The starting design is a helical minibinder of 83 residues, and its target is a WYL domain-containing protein.

Target sequence: MYQKFVQAINQKKLVLLKFDSYEKGVISRTCVPFDFGPSRKYKDGQDRYHFYDLDSPSSNHNLSILPSQIIDIKILDKSFEPKNYVTWNPIRWFLKRDWGAYS

Starting binder sequence: LEELRATRERMAAKKEKGENYEGDVEVVAWQIEELAGNPALAPQLRRLQELVDKMWESDENMKDPALLGKVLEAMRAVIRAAQ

Structure prediction before any mutation:
């Protein structure tokens, strides 16, 4: 799972994420893989997988998932350009990657 | 401090255009931690942190432009206090 996630980041491939959403049960979402590490939002220091959810029904796209919530990650045969999704700076990734100006 | 000013300007532009600013909120959280070493900023940083935490409480809050406006003003208050 972690190795697939890292591979998708390095290859700049979209993923199909299947996970247990506490509100909606088991769902699948097409995502850009962003990072793995703690989130300041949750205050618990636990590592989460971070995604940009392309299937989000709202203007909120960030999706942060505990490893225990993930059922499957499938690397899709469709690439993404980081510039379309990484719209903030400075950028501070936990996982190193070669995304050029967006590393 | 210049990073906070640049972040505020970018977020204000995104508010006007209806663009996604979730990543910018994470940047603001980092900047609060970096500035916390200055006790003269403590009241302004506390207020800014409270508003950021409120944004994270729900999807409705995160996309609420009125709450974003309050965040932008709290960021301005930090910037002014640091000058």
């Amino acid at each position: 799972m972690y190795q697939k996630f890292v591979q998708a980041i390095n290859q700049k491939k979209l993923v199909l994420l299947k996970f247990d959403s506490y509100e909606k049960g088991v769902i699948s979402r097409t995502c850009v893989p962003f990072d793995f590490g703690p989130s300041r939002k949750y205050k618990d220091g636990q590592d989460r997988y971070h995604f940009y959810d392309l299937d989000s029904p709202s203007s909120n796209h960030n999706l942060s998932i505990l490893p225990s919530q993930i059922i499957d990650i499938k690397i899709l045969d469709k690439s993404f350009e980081p510039k379309n999704y990484v719209t903030w700076n400075p950028i501070r990734w936990f996982l190193k990657r070669d995304w050029g100006a967006y590393s | 401090l210049e990073e906070l000013r640049a972040t505020r300007e970018r977020m204000a532009a995104k508010k006007e255009k209806g663009e996604n600013y979730e990543g910018d909120v994470e940047v603001v959280a980092w900047q609060i931690e970096e500035l916390a070493g200055n006790p003269a900023l403590a009241p302004q940083l506390r207020r800014l942190q409270e508003l950021v935490d409120k944004m994270w409480e729900s999807d409705e809050n995160m996309k609420d432009p009125a709450l974003l406006g309050k965040v932008l003003e709290a960021m301005r208050a930090v910037i002014r206090a640091a000058q």

The binder's second helix lies across the target's loops, with Val27 against target Trp88 and Trp30 among target Arg40, Pro90 and Arg92. The first helix reaches target Thr87 to Pro90, the third meets target Arg40, Lys41 and Lys43, and the fourth rests on target Asn60. All structures and mutational effects described here are computed, not measured.

## Mutant 1: Glu26Gly

Binder Glu26, in the second helix, only grazes target Ser39, Arg40 and Lys41. With Glu26Gly, predicted binding worsens sharply. The binder can no longer be placed reliably. Such light contacts hardly explain this, though glycine may weaken the helix.

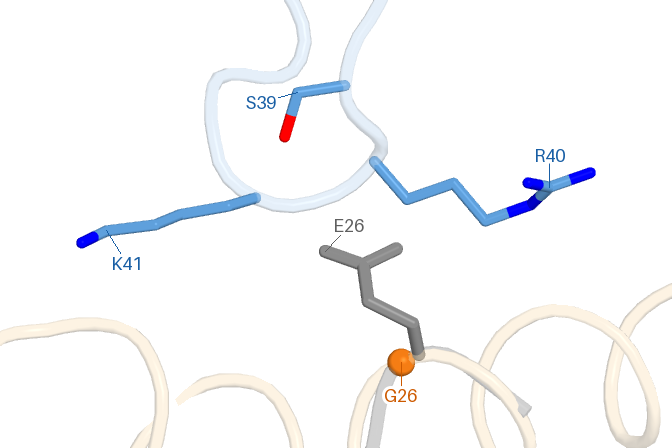
Glu26Gly, overlaid on the earlier pose near target Ser39, Arg40 and Lys41, with the old side chain gray, the new orange and target residues blue. Here and below, any dashes link polar atoms that lie close in one sampled model; the text goes by what most predictions agree on, which may be fewer bonds.

## Mutant 2: Glu33Gly

Binder Glu33 lies against target Arg40 and forms a salt bridge with it. All told, the Glu33Gly variant is predicted to bind about as well as the current lead. Gly33 scarcely reaches Arg40, while binder Glu3 gains a salt bridge to target Arg92. The original bridge seems dispensable, or its loss is offset.

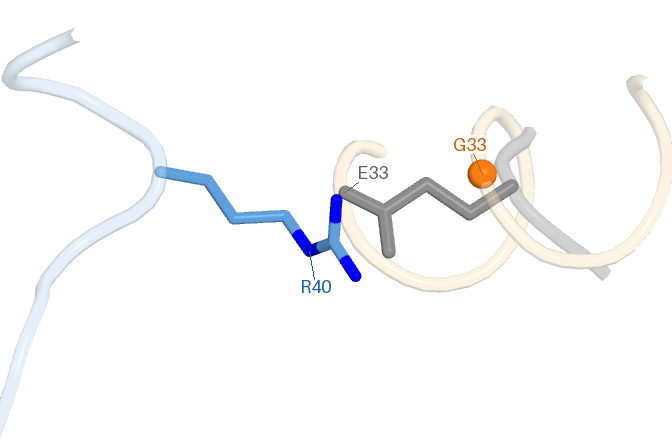
Glu33Gly beside target Arg40.

## Mutant 3: Glu33Arg/Asp59Leu

Binder Glu33 pairs with target Arg40, and the backbone of binder Asp59 hydrogen-bonds to target Asn60. The predicted affinity of Glu33Arg/Asp59Leu trails far behind the current lead's. No dependable pose emerges. Arg33 may repel Arg40, or leucine may disturb the fourth helix; the effects cannot be separated.

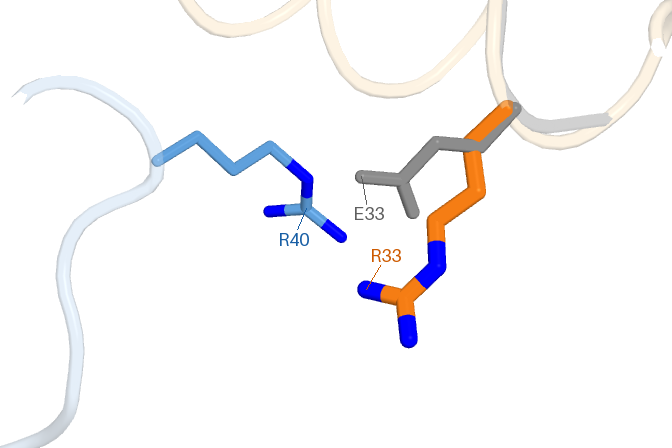
Glu33Arg, overlaid on the earlier pose beside target Arg40.

## Mutant 4: Lys14Asn/Asp53Asn

Binder Lys14 hydrogen-bonds to the backbone and side chain of target Thr87, while binder Asp53 forms a salt bridge with target Lys43. Through Lys14Asn/Asp53Asn, predicted affinity falls steeply. The binding mode becomes uncertain. Asparagine may be too short at position 14 and lacks the charge at 53, and either could matter.

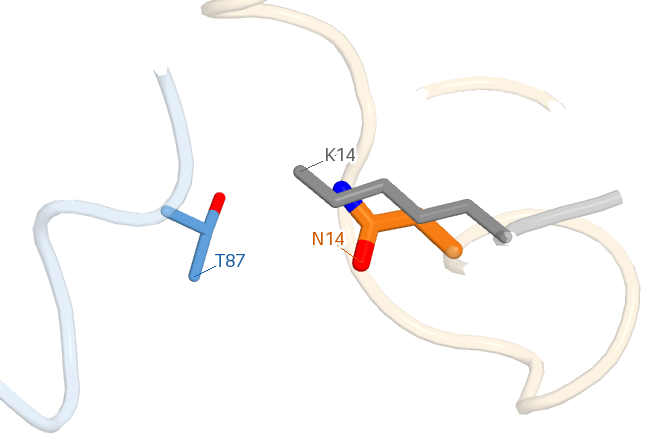
Lys14Asn beside target Thr87.

## Mutant 5: Lys63Ala

Binder Lys63, in the fourth helix, brushes target Ser58, Ser59 and Asn60. With Lys63Ala, predicted binding improves, and this mutant becomes the current lead. Ala63 still skims Ser59 and Asn60, so no new contact explains the gain. Alanine may stabilize the helix, or removing a positive charge may suit this basic target surface.

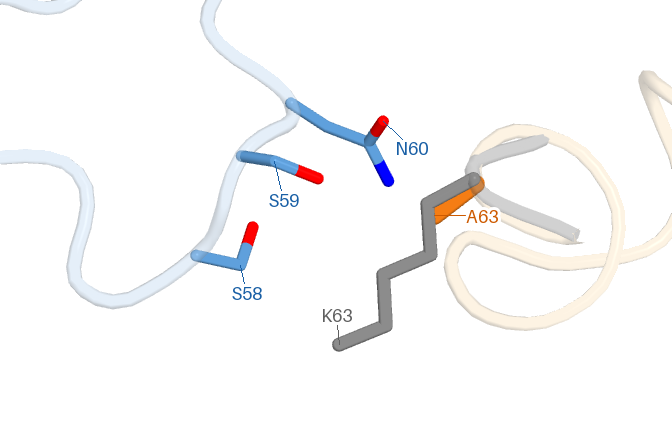
Lys63Ala near target Ser58, Ser59 and Asn60.

## Mutant 6: Glu26Arg/Glu33Lys

Binder Glu26 and Glu33 both face the loop carrying target Arg40, the first loosely and the second through a salt bridge. Overall, the Glu26Arg/Glu33Lys variant is expected to bind far more weakly than the current lead. Its placement is unresolved. Reversing both charges probably sets up repulsion with target Arg40 and Lys41.

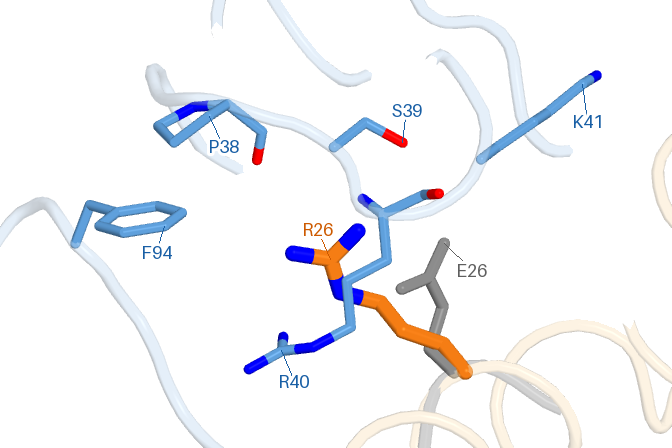
Glu26Arg, overlaid on the earlier pose near target Ser39, Arg40 and Lys41.

## Mutant 7: Asn20Val

Binder Asn20, in the loop between the first two helices, hydrogen-bonds to the backbone of target Ser59. The affinity computed for Asn20Val lies far below the current lead's. No trustworthy complex is obtained. Valine's side chain cannot make that bond, and its branching may also strain the loop.

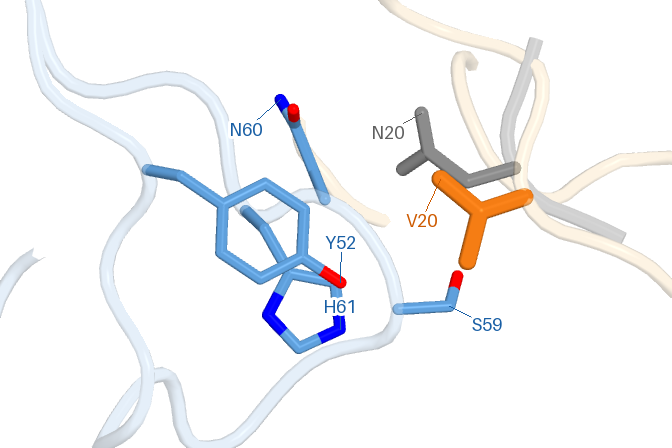
Asn20Val near target Ser59, Asn60 and His61.

## Mutant 8: Lys14Arg/Glu22Lys

Binder Lys14 bonds to target Thr87, while binder Glu22 rests against target Asn60 and Asn62 and hydrogen-bonds to the backbone of His61 and Asn62. Lys14Arg/Glu22Lys lowers predicted affinity greatly. The binder finds no settled position. Lys22 is the likelier cause, since it cannot accept bonds from backbone amides, but Arg14 may contribute.

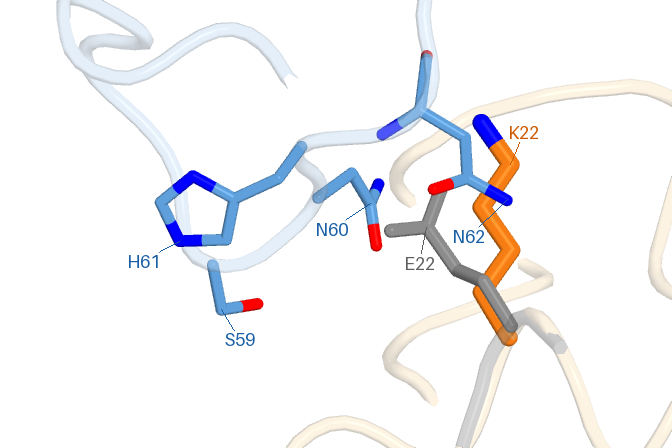
Glu22Lys, overlaid on the earlier pose near target Asn60, His61 and Asn62.

## Mutant 9: Glu26Lys/Glu33Asn

Binder Glu26 sits at the edge of target Ser39, Arg40 and Lys41, and binder Glu33 pairs with Arg40. With Glu26Lys/Glu33Asn, predicted binding worsens markedly. The pose is again unreliable. Since position 33 tolerates losing its charge, suspicion falls on Lys26 beside the basic loop, though it is not tested alone.

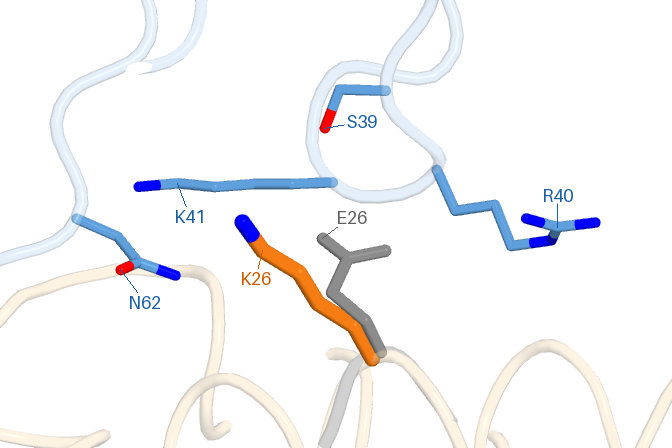
Glu26Lys, overlaid on the earlier pose near target Ser39, Arg40 and Lys41.

## Mutant 10: Trp30Met/Gln31Glu

Binder Trp30 nestles among target Arg40, Pro90 and Arg92, whereas binder Gln31 makes no lasting target contact. Taken together, Trp30Met/Gln31Glu is predicted to bind more strongly, and it becomes the current lead. Met30 keeps the same partners, and Glu31 stays off the target. Binder Glu26 now forms a salt bridge with Arg40, and binder Glu22 settles against target His61. Flexible methionine may allow closer seating, or the added negative charge may help.

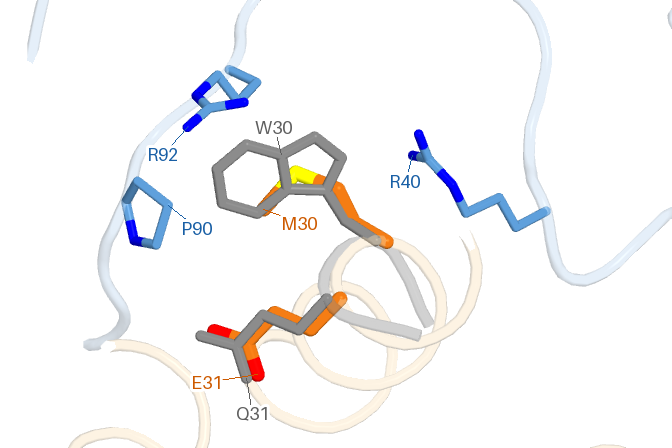
Trp30Met/Gln31Glu near target Arg40, Pro90 and Arg92.

## Mutant 11: Asp53Glu

Binder Asp53, in the third helix, is paired with target Lys43. The predicted affinity of Asp53Glu roughly equals the current lead's, so the mutation is not kept. The salt bridge survives, suggesting that flexible Lys43 accommodates either acid. Binder Glu22 loses its packing against target His61 without evident cost.

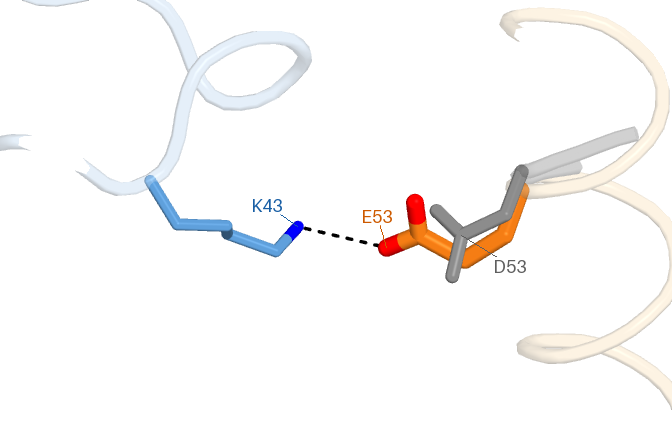
Asp53Glu beside target Lys43.

## Mutant 12: Gly23Asp/Glu34Ile

Binder Gly23 only skirts target Asn62 and Trp88, and binder Glu34 forms a salt bridge with target Arg92. Under Gly23Asp/Glu34Ile, computed affinity drops steeply. Asp23 hydrogen-bonds to Asn62 and leans on Trp88, but Ile34 makes no stable contact, and binder Glu22 no longer packs against target His61. The cost could come from losing the acid near Arg92 or from pressing a charge against Trp88.

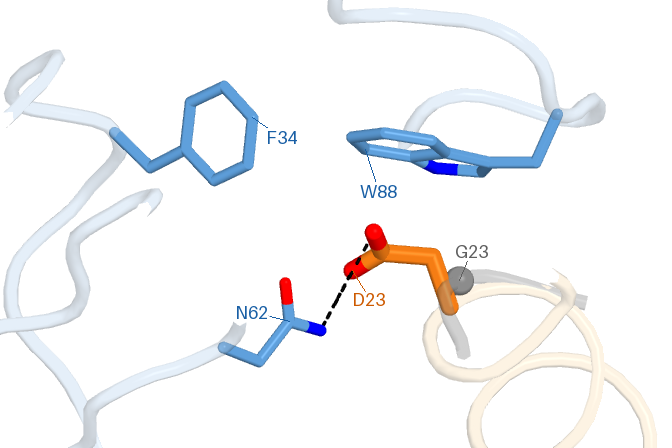
Gly23Asp near target Phe34, Asn62 and Trp88.

## Mutant 13: Trp56Glu

Binder Trp56 lies against target Arg40 and Lys41. With Trp56Glu, predicted binding worsens greatly. Glu56 forms a salt bridge with Arg40 while binder Glu26 loses its own. Binder Asp59 gains a bridge to Lys41, and other contacts shift. Charge pairing apparently cannot replace a broad aromatic ring against these long, basic side chains.

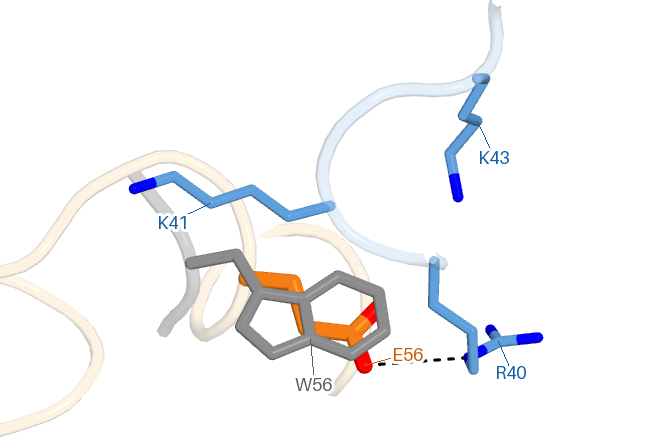
Trp56Glu near target Arg40, Lys41 and Lys43.

## Mutant 14: Gly23Gln/Glu26His

Binder Gly23 makes only glancing contact with target Asn62 and Trp88, while binder Glu26 now holds target Arg40 through packing, a salt bridge and a hydrogen bond to its backbone. All told, the Gly23Gln/Glu26His variant is predicted to bind more strongly, and it becomes the current lead. Gln23 hydrogen-bonds to Asn62 and fits against both Asn62 and Trp88, whereas His26 touches the target only lightly. Glutamine plausibly fills the space without adding charge, although neither mutation is isolated. An acid at position 26 is evidently not essential here.

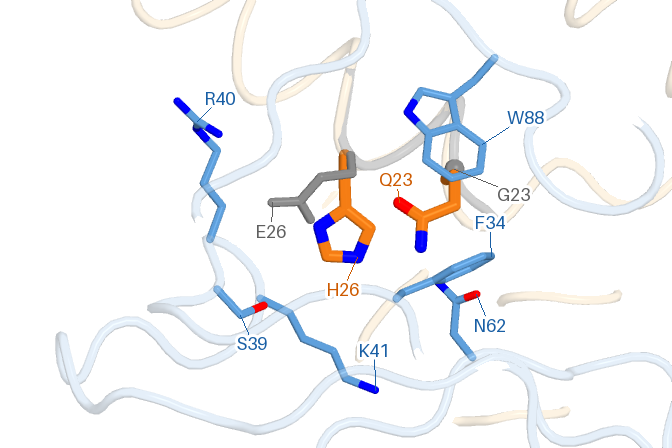
Gly23Gln/Glu26His near target Arg40, Lys41, Asn62 and Trp88.

## Mutant 15: Glu33Asp

Binder Glu33 still lies along target Arg40 in a salt bridge. The affinity expected of Glu33Asp about matches that of the current lead, which is retained. The shorter acid keeps the bridge but loses the packing, which seems to contribute little.

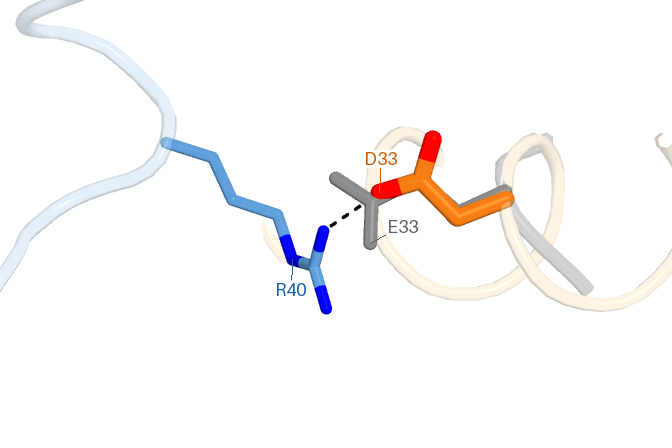
Glu33Asp beside target Arg40.

## Mutant 16: Thr7Ser

Binder Thr7, in the first helix, just reaches target Asn89. With Thr7Ser, predicted affinity holds steady, and the current lead stands. Ser7 remains peripheral, and binder Arg10 loses its hydrogen bond to the Asn89 side chain at no apparent cost.

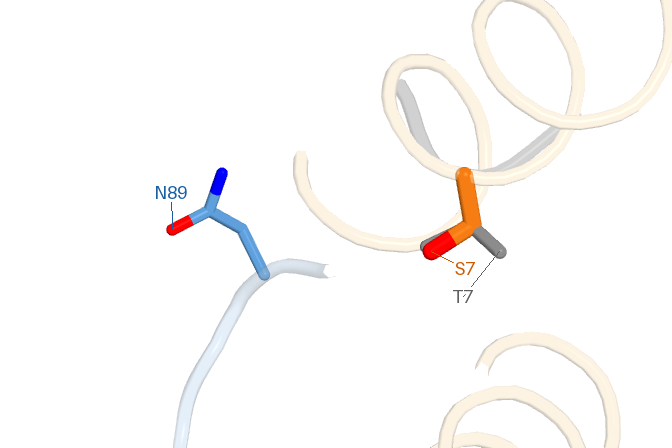
Thr7Ser beside target Asn89.

## The final design and the target's preferences

The best design is mutant 14, which carries Gly23Gln/Glu26His/Trp30Met/Gln31Glu/Lys63Ala. Its interface is modelled with confidence, and its predicted binding far exceeds that of the starting design.

Final binder sequence: LEELRATRERMAAKKEKGENYEQDVHVVAMEIEELAGNPALAPQLRRLQELVDKMWESDENMADPALLGKVLEAMRAVIRAAQ

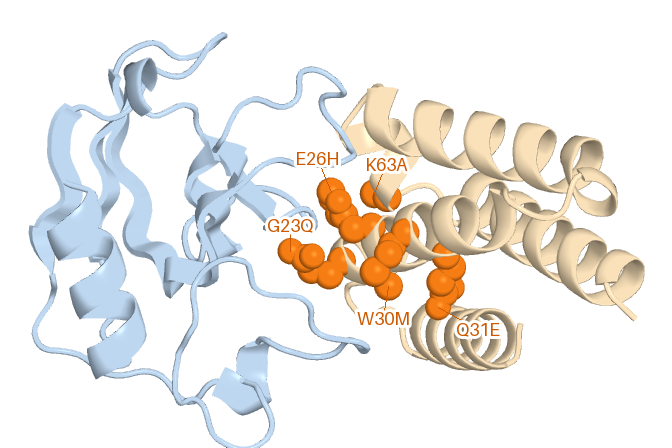
The final complex, with the target pale blue, the binder pale orange and side chains that differ from the start as orange spheres.

The predictions favor a binder that covers the target's Arg40 and Lys41 with an aromatic side chain, Trp56, and bonds to the backbone around target Ser59 to Asn62 through polar Asn20 and Glu22. Binder Gln23, neutral and polar, spans target Asn62 and Trp88, while hydrophobic Val27 and Met30 cover Trp88 and Pro90, respectively. Binder Arg10 and Lys14 supply hydrogen bonds to target Asn89 and Thr87, and either acid at binder position 53 serves target Lys43. Alanine is preferred to lysine at binder position 63, and position 33 accepts glutamate, aspartate or glycine.

The predictions disfavor glycine at binder position 26, valine at 20 and glutamate at 56. On the weaker evidence of paired mutations, they also argue against lysine or arginine at 22, 26 or 33, and against giving up Lys14 or the acids at 34, 53 and 59.